The surface this nanobody covers joins an exposed, methionine-rich loop to a stretch of beta sheet, with acidic side chains around the rim. It belongs to protein-N(Pi)-phosphohistidine--sugar phosphotransferase, of which the sequence here may be a single domain.

Target: MFGFKKKSKSVKLNAIASGQLISITAVADDVFAQKMMGDGFAVEPNDGEITAPTAGKIESVADTKHAIMMTTTDGLEIMLHLGLDTVKLKGAPFETHVKVGDTVALGDPLVTMDLEAIQAADKKTTVMTVVTNMDDVEKMDVIPNQMVTKNDAVATVTVQSK

Starting nanobody: EVQLVESGGGLVQPGGSLRLSCAASGFTSNPVLMAWYRQAPGKGRELVAGINKDGGTGYADSVKGRFTISRDNAKNTLYLQMNSLRPEDTAVYYCAAIGIAAGSKSFGEHWGQGTLVTVSS

Modelled complex:
Amino acid sequence: MFGFKKKSKSVKLNAIASGQLISITAVADDVFAQKMMGDGFAVEPNDGEITAPTAGKIESVADTKHAIMMTTTDGLEIMLHLGLDTVKLKGAPFETHVKVGDTVALGDPLVTMDLEAIQAADKKTTVMTVVTNMDDVEKMDVIPNQMVTKNDAVATVTVQSK
Amino acid sequence: EVQLVESGGGLVQPGGSLRLSCAASGFTSNPVLMAWYRQAPGKGRELVAGINKDGGTGYADSVKGRFTISRDNAKNTLYLQMNSLRPEDTAVYYCAAIGIAAGSKSFGEHWGQGTLVTVSS
Repeated sequence: MFGFKKKSKSVKLNAIASGQLISITAVADDVFAQKMMGDGFAVEPNDGEITAPTAGKIESVADTKHAIMMTTTDGLEIMLHLGLDTVKLKGAPFETHVKVGDTVALGDPLVTMDLEAIQAADKKTTVMTVVTNMDDVEKMDVIPNQMVTKNDAVATVTVQSK
Repeated sequence: EVQLVESGGGLVQPGGSLRLSCAASGFTSNPVLMAWYRQAPGKGRELVAGINKDGGTGYADSVKGRFTISRDNAKNTLYLQMNSLRPEDTAVYYCAAIGIAAGSKSFGEHWGQGTLVTVSS
């Protein structure tokens, strides 16, 4: 009788860059590593092309272009954060391909990061994908650390039933 | 037009207490994160404590058990209760918030001007 119940909706998230997938807890910034912004995952990128982890709407872009907020049709709020301490670079290493109000599909280009410029400025290029409304999340499952491409699904987010 | 206004800094003796406040305005909704940072003379800025919009908190190891962060979402106000203060806690304390500005719709971090805390006999 209790073996089957109505499942909560699941959302798959791709890596936003190709490179080494790492746990959010391994990010070299305590705010991200302690999950203070929410739960998620990170990539140490080998290529500067940043793409949408899922379909959604662009809600905000940072003036310094290092971060994007988006929402999914299932109500997830997702922050994409490009590098660590890269706000200090004043947008110079980023070419943004989207604007507030855009609807994006999975894999659509969002940003080109100049990895060399960021590294030359002694900043880390780690890119974070973080769900910021964790009260609406039942669980998040991230695959083990490994090399990934931006075409790989790396996380499954189970959304709370309402 | 995000504004963060700190108050409550001052001079206090070791073992004393202070409560810092930060009034926030100009966000579209509750900021994703509000936090206290501090910067001692000649040092880099360091995270002290953070609180997210869901009420989850984090603390630097050096302040755990002595400091308590809280926020009043209805007033958009962030607090830091600092107990058992030590000379090492002497710093300028900055309020920070991360969110979407109401006017520009830009996502970003915002900082107050800071409030000085001096712990000295």

All structures here are computed, and every effect on binding is judged from how a structure prediction model rates the interface, not from measurement. Numbering runs sequentially along each chain, without an antibody scheme. Each mutant carries one or more replacements in the binder and is compared with the reference, the best design so far, which is initially the starting nanobody.

## Mutant 1: L33F

In the binder's CDR1, Leu33 rests against target Met36 and Met37. What does L33F do?

It is predicted to be neutral and is not kept. Phe33 touches both methionines and reaches target Val31, while binder Val32 loses contact with Met37. The gain and loss may offset each other.

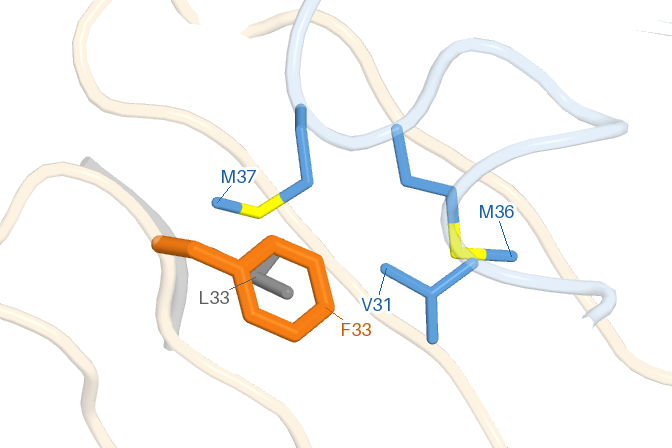
L33F beside target Val31, Met36 and Met37, with the old side chain gray, the new one orange and target residues blue. In every panel, a dashed line is a polar contact in that particular model; the discussion ignores those that don't recur across predictions.

## Mutant 2: D54V

Asp54 in CDR2 hydrogen-bonds to the backbone of target Met134 and lies against the like-charged Asp135. How does D54V fare?

It scores level with the reference, which stays. Val54 still touches Asp135, and relief from charge repulsion perhaps balances the lost hydrogen bond.

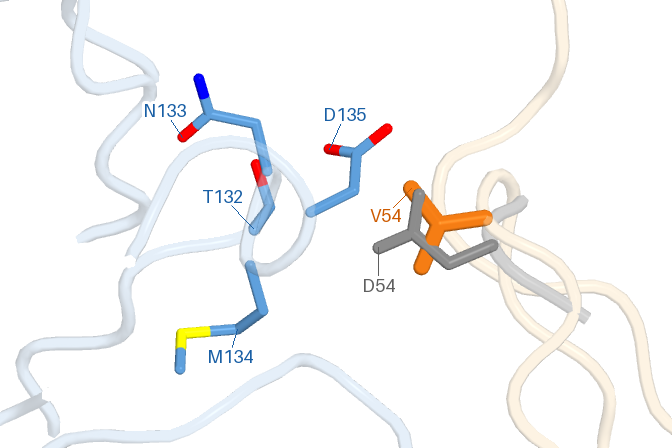
D54V beside target Thr132, Asn133, Met134 and Asp135.

## Mutant 3: L33A and I100T

Binder Leu33 covers target Met36 and Met37, and Ile100 in CDR3 leans on target Ser60. What follows from L33A with I100T?

The modelled interface deteriorates. Ala33 retains only Met37. Thr100 hydrogen-bonds to Ser60, but the backbones of binder Lys105 and Phe107 stop doing so, and binder Asn52 loses its bond to Met36. Either thinner methionine coverage or a disturbed CDR3 could be responsible.

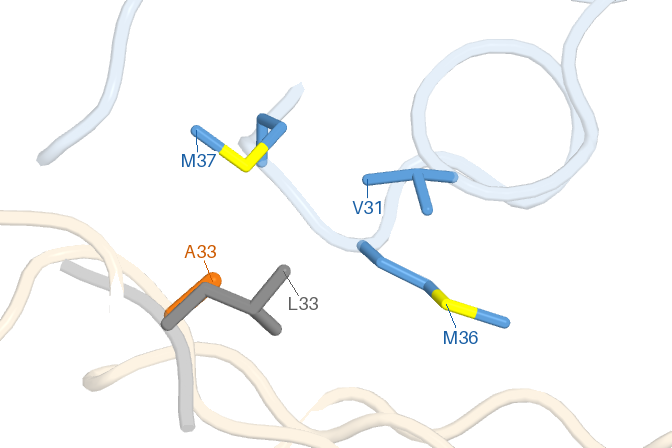
L33A with target Val31, Met36 and Met37.

## Mutant 4: K53Y, G58L and S106T

In CDR2, Lys53 forms a salt bridge with target Glu77, and Gly58 grazes target Gln34 and Met36. Ser106 in CDR3 hydrogen-bonds to target Val61 and Asp63. How do K53Y, G58L and S106T perform together?

They are predicted to weaken binding. Tyr53 loses the salt bridge, and Thr106 touches Asp63 without the serine's hydrogen bonds. Leu58 settles on Gln34 and Met36, but binder Leu47 comes away from target Val31 and Met36. Any of these losses might contribute.

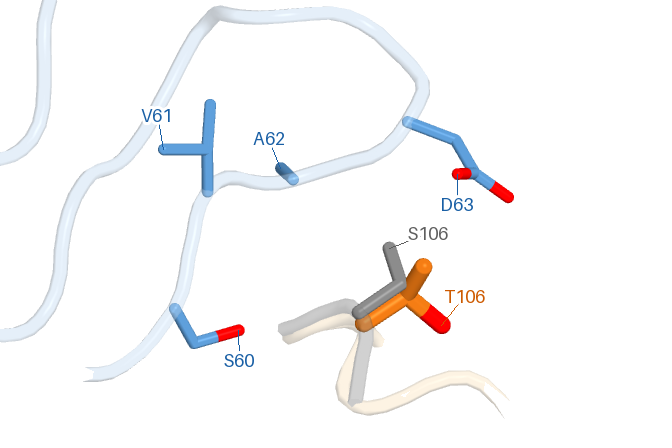
S106T alongside target Ser60, Val61, Ala62 and Asp63.

## Mutant 5: I51Y

Ile51 in CDR2 makes no consistent contact with the target. Does I51Y matter?

Predicted binding is essentially unchanged, and the reference stands. Tyr51 also stays clear of the target, which probably explains the tolerance, although CDR3 sheds some hydrogen bonds and a little packing appears elsewhere.

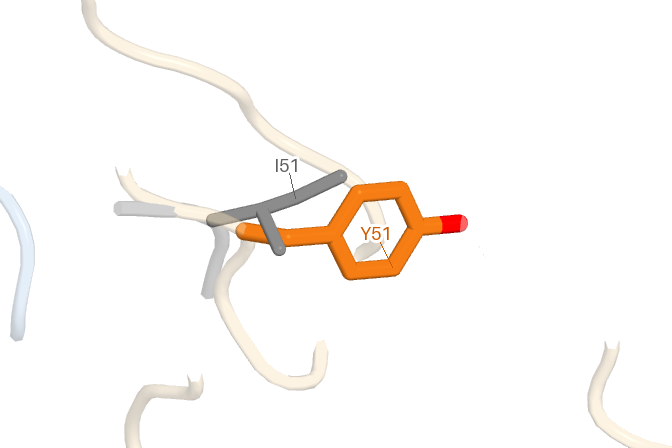
I51Y, with no target residue near enough to draw.

## Mutant 6: S104T and S106D

Within CDR3, Ser104 has no lasting target partner, while Ser106 bonds to the backbones of target Val61 and Asp63 and to the Asp63 side chain. What happens with S104T and S106D?

The mutant is a poorer predicted binder. Thr104 remains unengaged. Asp106 keeps only the bond to the Asp63 backbone and brings two carboxylates close together, while the binder's backbone bonds to target Ser60 disappear. Repulsion is a likely cause, though neither replacement is tested alone.

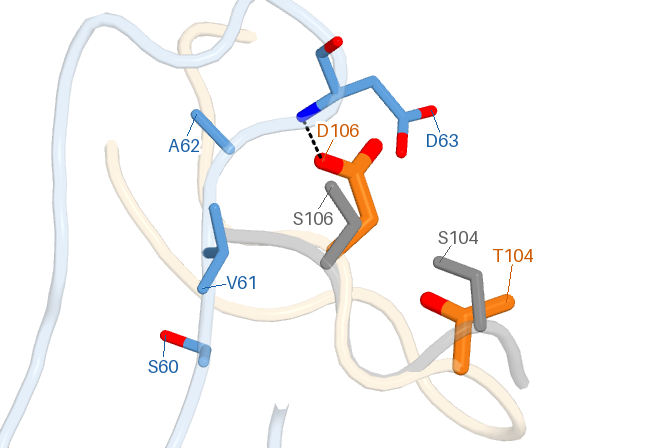
S106D and S104T with target residues Ser60 through Asp63.

## Mutant 7: V32K

Val32 in CDR1 sits against target Met37 and Thr132. What is the effect of V32K?

It scores below the reference. Lys32 hydrogen-bonds to Thr132 and pairs with target Glu77, but binder Lys53 loses that same partner. The salt bridge thus seems merely to change hands, at the cost of the valine's packing and some CDR3 hydrogen bonds.

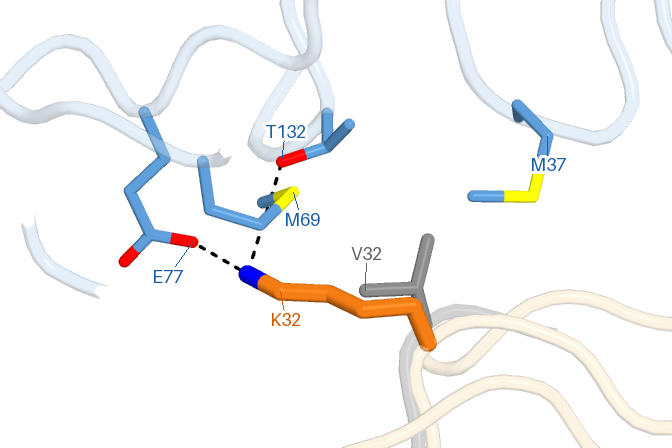
V32K among target Met37, Met69, Glu77 and Thr132.

## Mutant 8: K53E and I100R

Binder Lys53 pairs with target Glu77, and binder Ile100 contacts target Ser60. Where do K53E and I100R lead?

Predicted binding weakens sharply. The nanobody cannot be placed reliably, so its new contacts are unknown. A glutamate facing Glu77 would be expected to repel it, but the arginine may share the blame.

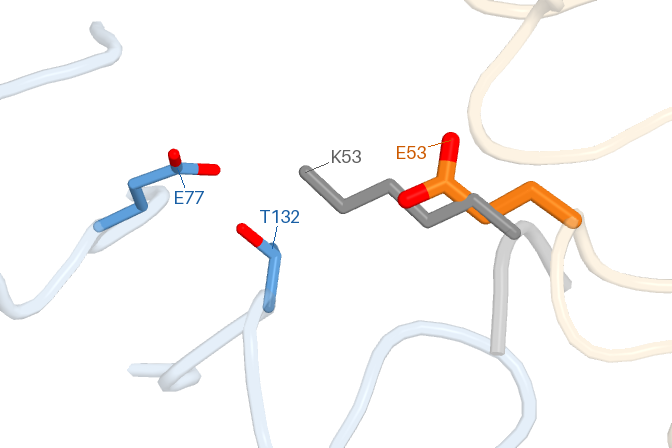
K53E with target Glu77 and Thr132.

## Mutant 9: G50V

Gly50 in CDR2 only brushes target Met36. How does G50V compare?

It is predicted to be deleterious. Val50 presses on Met36, but binder Leu47 loses that contact and binder Val32 leaves target Met37. The glycine may leave room that the methionine loop needs to seat itself.

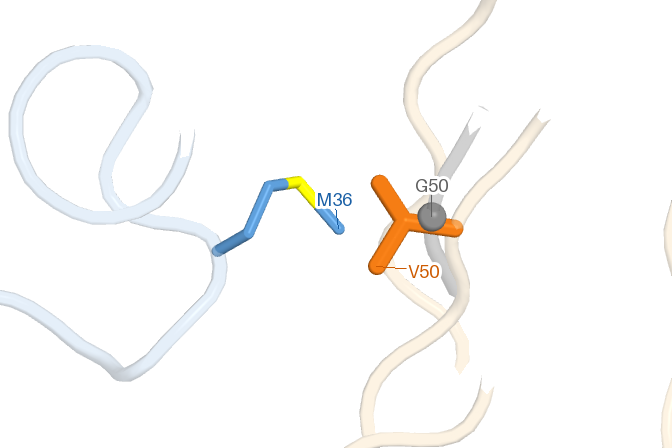
G50V next to target Met36.

## Mutant 10: K53N

Binder Lys53 offers its positive charge to target Glu77. What does K53N do by itself?

The mutant scores far below the reference. Asn53 finds no stable partner, presumably being too short to reach Glu77 and lacking the charge to attract it. This suggests that losing the lysine also hurts the mutants carrying K53Y and K53E.

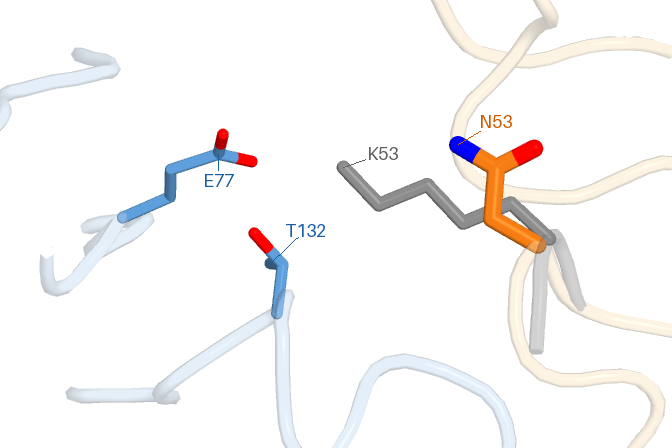
K53N with target Glu77 and Thr132.

## Mutant 11: F107D

Phe107 in CDR3 lays its ring on target Ala67, Met69 and Met79, while its backbone bonds to target Ser60 and Val61. What comes of F107D?

The modelled interface deteriorates severely. Asp107 touches only target Ala62, and neighbouring binder Lys105 and Ser106 lose hydrogen bonds too. A carboxylate is ill suited to this nonpolar patch, and the ring probably helps hold the loop in position.

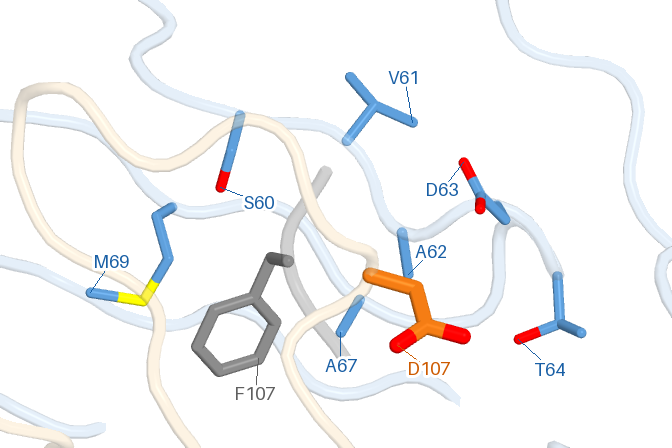
F107D with target Ser60 through Thr64, Ala67 and Met69.

## Mutant 12: N52L

Asn52 in CDR2 hydrogen-bonds to the backbone of target Met36. How does the interface respond to N52L?

The result is a much poorer predicted binder, with no dependable binding geometry. Leucine is similar in size, but its side chain cannot hydrogen-bond, so the target backbone may need a polar partner here.

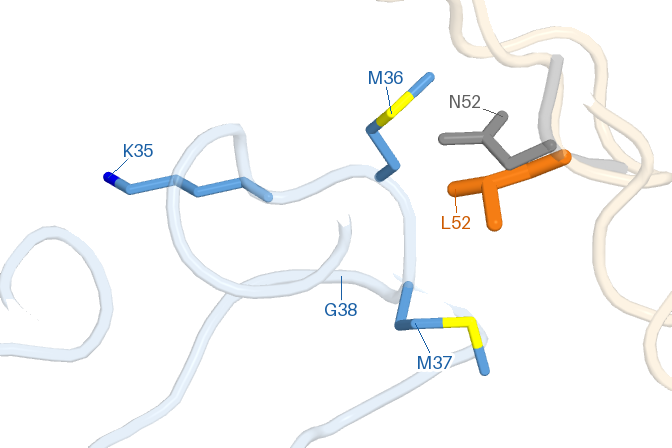
N52L with target Lys35, Met36, Met37 and Gly38.

## Mutant 13: D54R and F107K

Binder Asp54 meets target Met134 and Asp135, and binder Phe107 covers target Ala67, Met69 and Met79. What do D54R and F107K bring?

They are predicted to be strongly deleterious, and the arrangement of the complex becomes uncertain. As with F107D, a charge replaces the ring on a nonpolar patch. That is the likelier cause, though the effect of Arg54 cannot be separated.

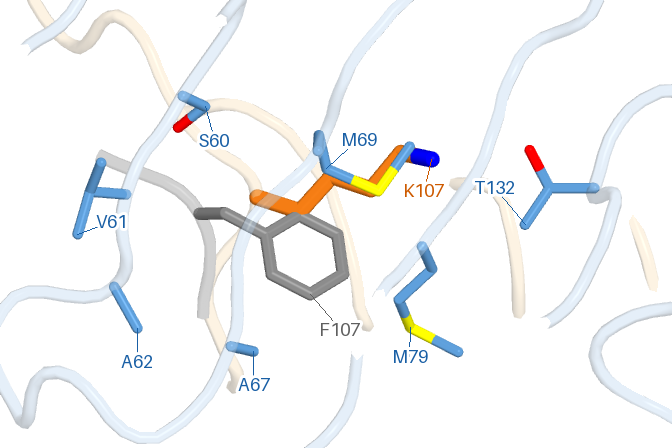
F107K, overlaid on the reference's pose, with target residues including Ala67, Met69 and Met79.

## Mutant 14: G56T

Gly56 in CDR2 has no persistent contact with the target. What difference does G56T make?

It is predicted to strengthen binding, and this mutant becomes the reference. Thr56 only skims target Gln34 and Lys35, too lightly to explain the gain. Replacing a flexible glycine may steady the loop.

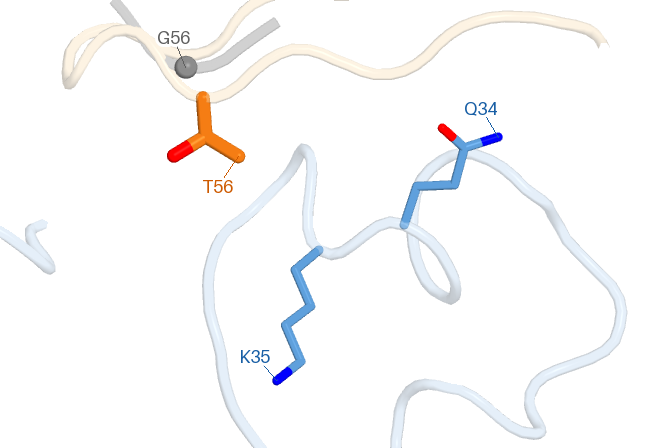
G56T near target Gln34 and Lys35.

## Mutant 15: G58R and K105G

Binder Gly58 lightly touches target Gln34 and Met36, and Lys105 in CDR3 bonds through its backbone to target Ser60. How do G58R and K105G fare?

They score below the new reference. Gly105 preserves the backbone bond. Arg58 lies against Gln34 and Met36 while binder Leu47 loses Met36, echoing the mutant with G58L. Crowding is plausible, as is a looser CDR3.

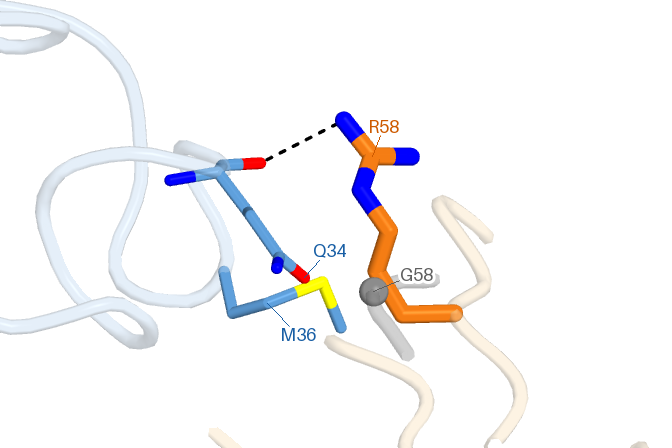
G58R beside target Gln34 and Met36.

## Mutant 16: T57F and I98A

Thr57 in CDR2 has no regular target partner, and Ile98 in CDR3 rests on target Met37. What results from T57F with I98A?

The modelled interface improves, and both replacements join G56T in the reference. Phe57 makes no lasting target contact, and Ala98 scarcely reaches Met37. These contacts do not account for the gain, and neither replacement can be credited alone.

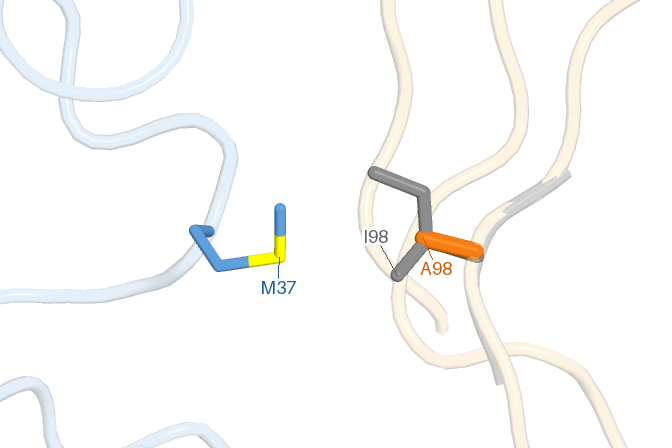
I98A next to target Met37.

## Mutant 17: L33Y, S106M and F107V

Binder Leu33 now touches target Val31, Met36 and Met37. Binder Ser106 bonds to target Val61 and Asp63, and binder Phe107 covers target Ala62, Ala67, Met69 and Met79. What happens with L33Y, S106M and F107V?

Predicted binding falls steeply, and no trustworthy placement emerges. Losing both the serine's hydroxyl and the neighbouring ring probably undoes the grip of CDR3, although Tyr33 could also play a part.

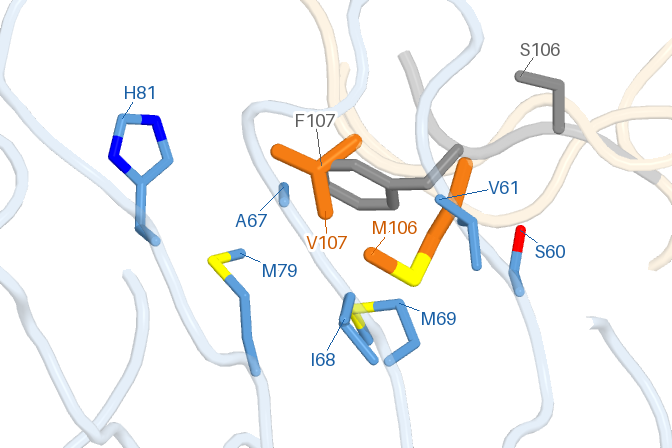
F107V and S106M, overlaid on the reference's pose, with target residues including Val61, Ala67, Met69 and Met79.

## Mutant 18: L33F, D54V and T56S

Binder Leu33 contacts target Val31, Met36 and Met37. Binder Asp54 lies against target Asn133 and Asp135 and bonds to the Met134 and Asp135 backbones, while binder Thr56 grazes target Lys35. What do L33F, D54V and T56S do together?

They are predicted to be beneficial and are all kept. Phe33 retains the leucine's partners, Val54 keeps the packing without the hydrogen bonds or charge repulsion, and Ser56 brushes target Lys35, Met36, Gly38 and Met134. Binder Asn52 trades its bond to Met36 for one to the backbone of target Thr132, and binder Lys53 loses its salt bridge.

L33F and D54V each look neutral in the starting design, so the gain may come from Ser56, from the combination or from the altered background.

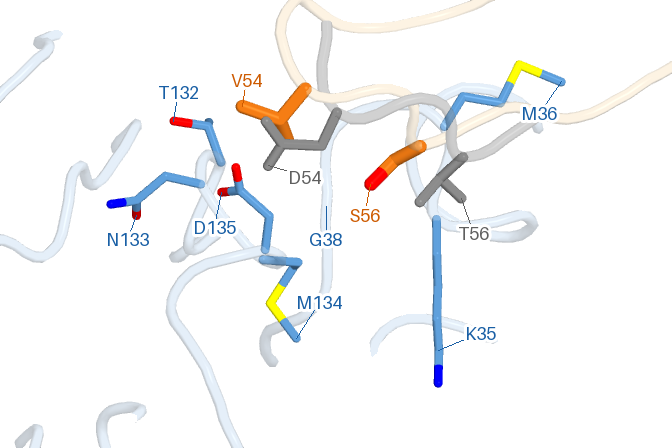
D54V and T56S with target Lys35, Met36, Gly38 and Thr132 through Asp135.

## What the predictions favor

Mutant 18 is the best design overall. It differs from the start by L33F, D54V, G56S, T57F and I98A, and is a far better predicted binder with a confidently modelled interface.

Final nanobody: EVQLVESGGGLVQPGGSLRLSCAASGFTSNPVFMAWYRQAPGKGRELVAGINKVGSFGYADSVKGRFTISRDNAKNTLYLQMNSLRPEDTAVYYCAAAGIAAGSKSFGEHWGQGTLVTVSS

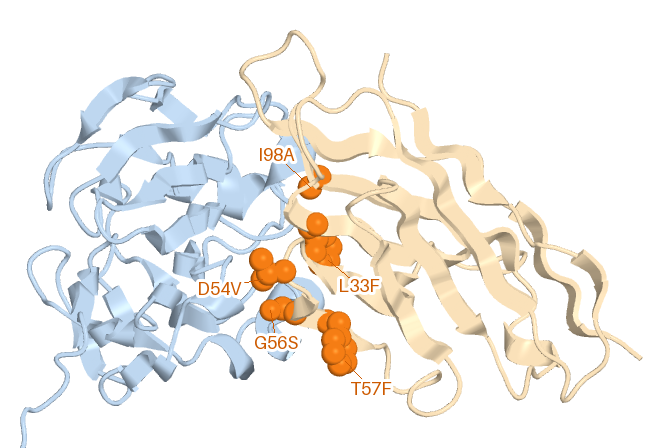
The final complex, with the target pale blue, the binder pale orange and side chains that differ from the start as orange spheres.

On the sheet side of the target, the predictions favor an aromatic ring at binder position 107. In the final design, Phe107 rests on target Ala62 and Met79 and pairs its backbone with those of target Val61 and Asp63. Serine is preferred at binder position 106, although its alternatives appear only alongside other replacements.

At the target's methionine loop, they favor nonpolar cover from binder Leu47 and a leucine or phenylalanine at 33, with binder Asn52 satisfying the target backbone. Binder Lys53 is worth keeping, since every mutant without it scores lower, though its salt bridge is absent from the final model and may not be the whole reason. At the binder's edge, valine is accepted at 54, a small hydroxyl side chain suits 56, and Phe57 and Ala98 are favored as a pair.

The predictions argue against a charge at binder position 107, leucine at 52 and, less certainly, acids facing target Asp63 or Glu77. They also discourage added bulk at binder positions 50 and 58 and lysine at 32, where each new contact comes with the loss of an existing one.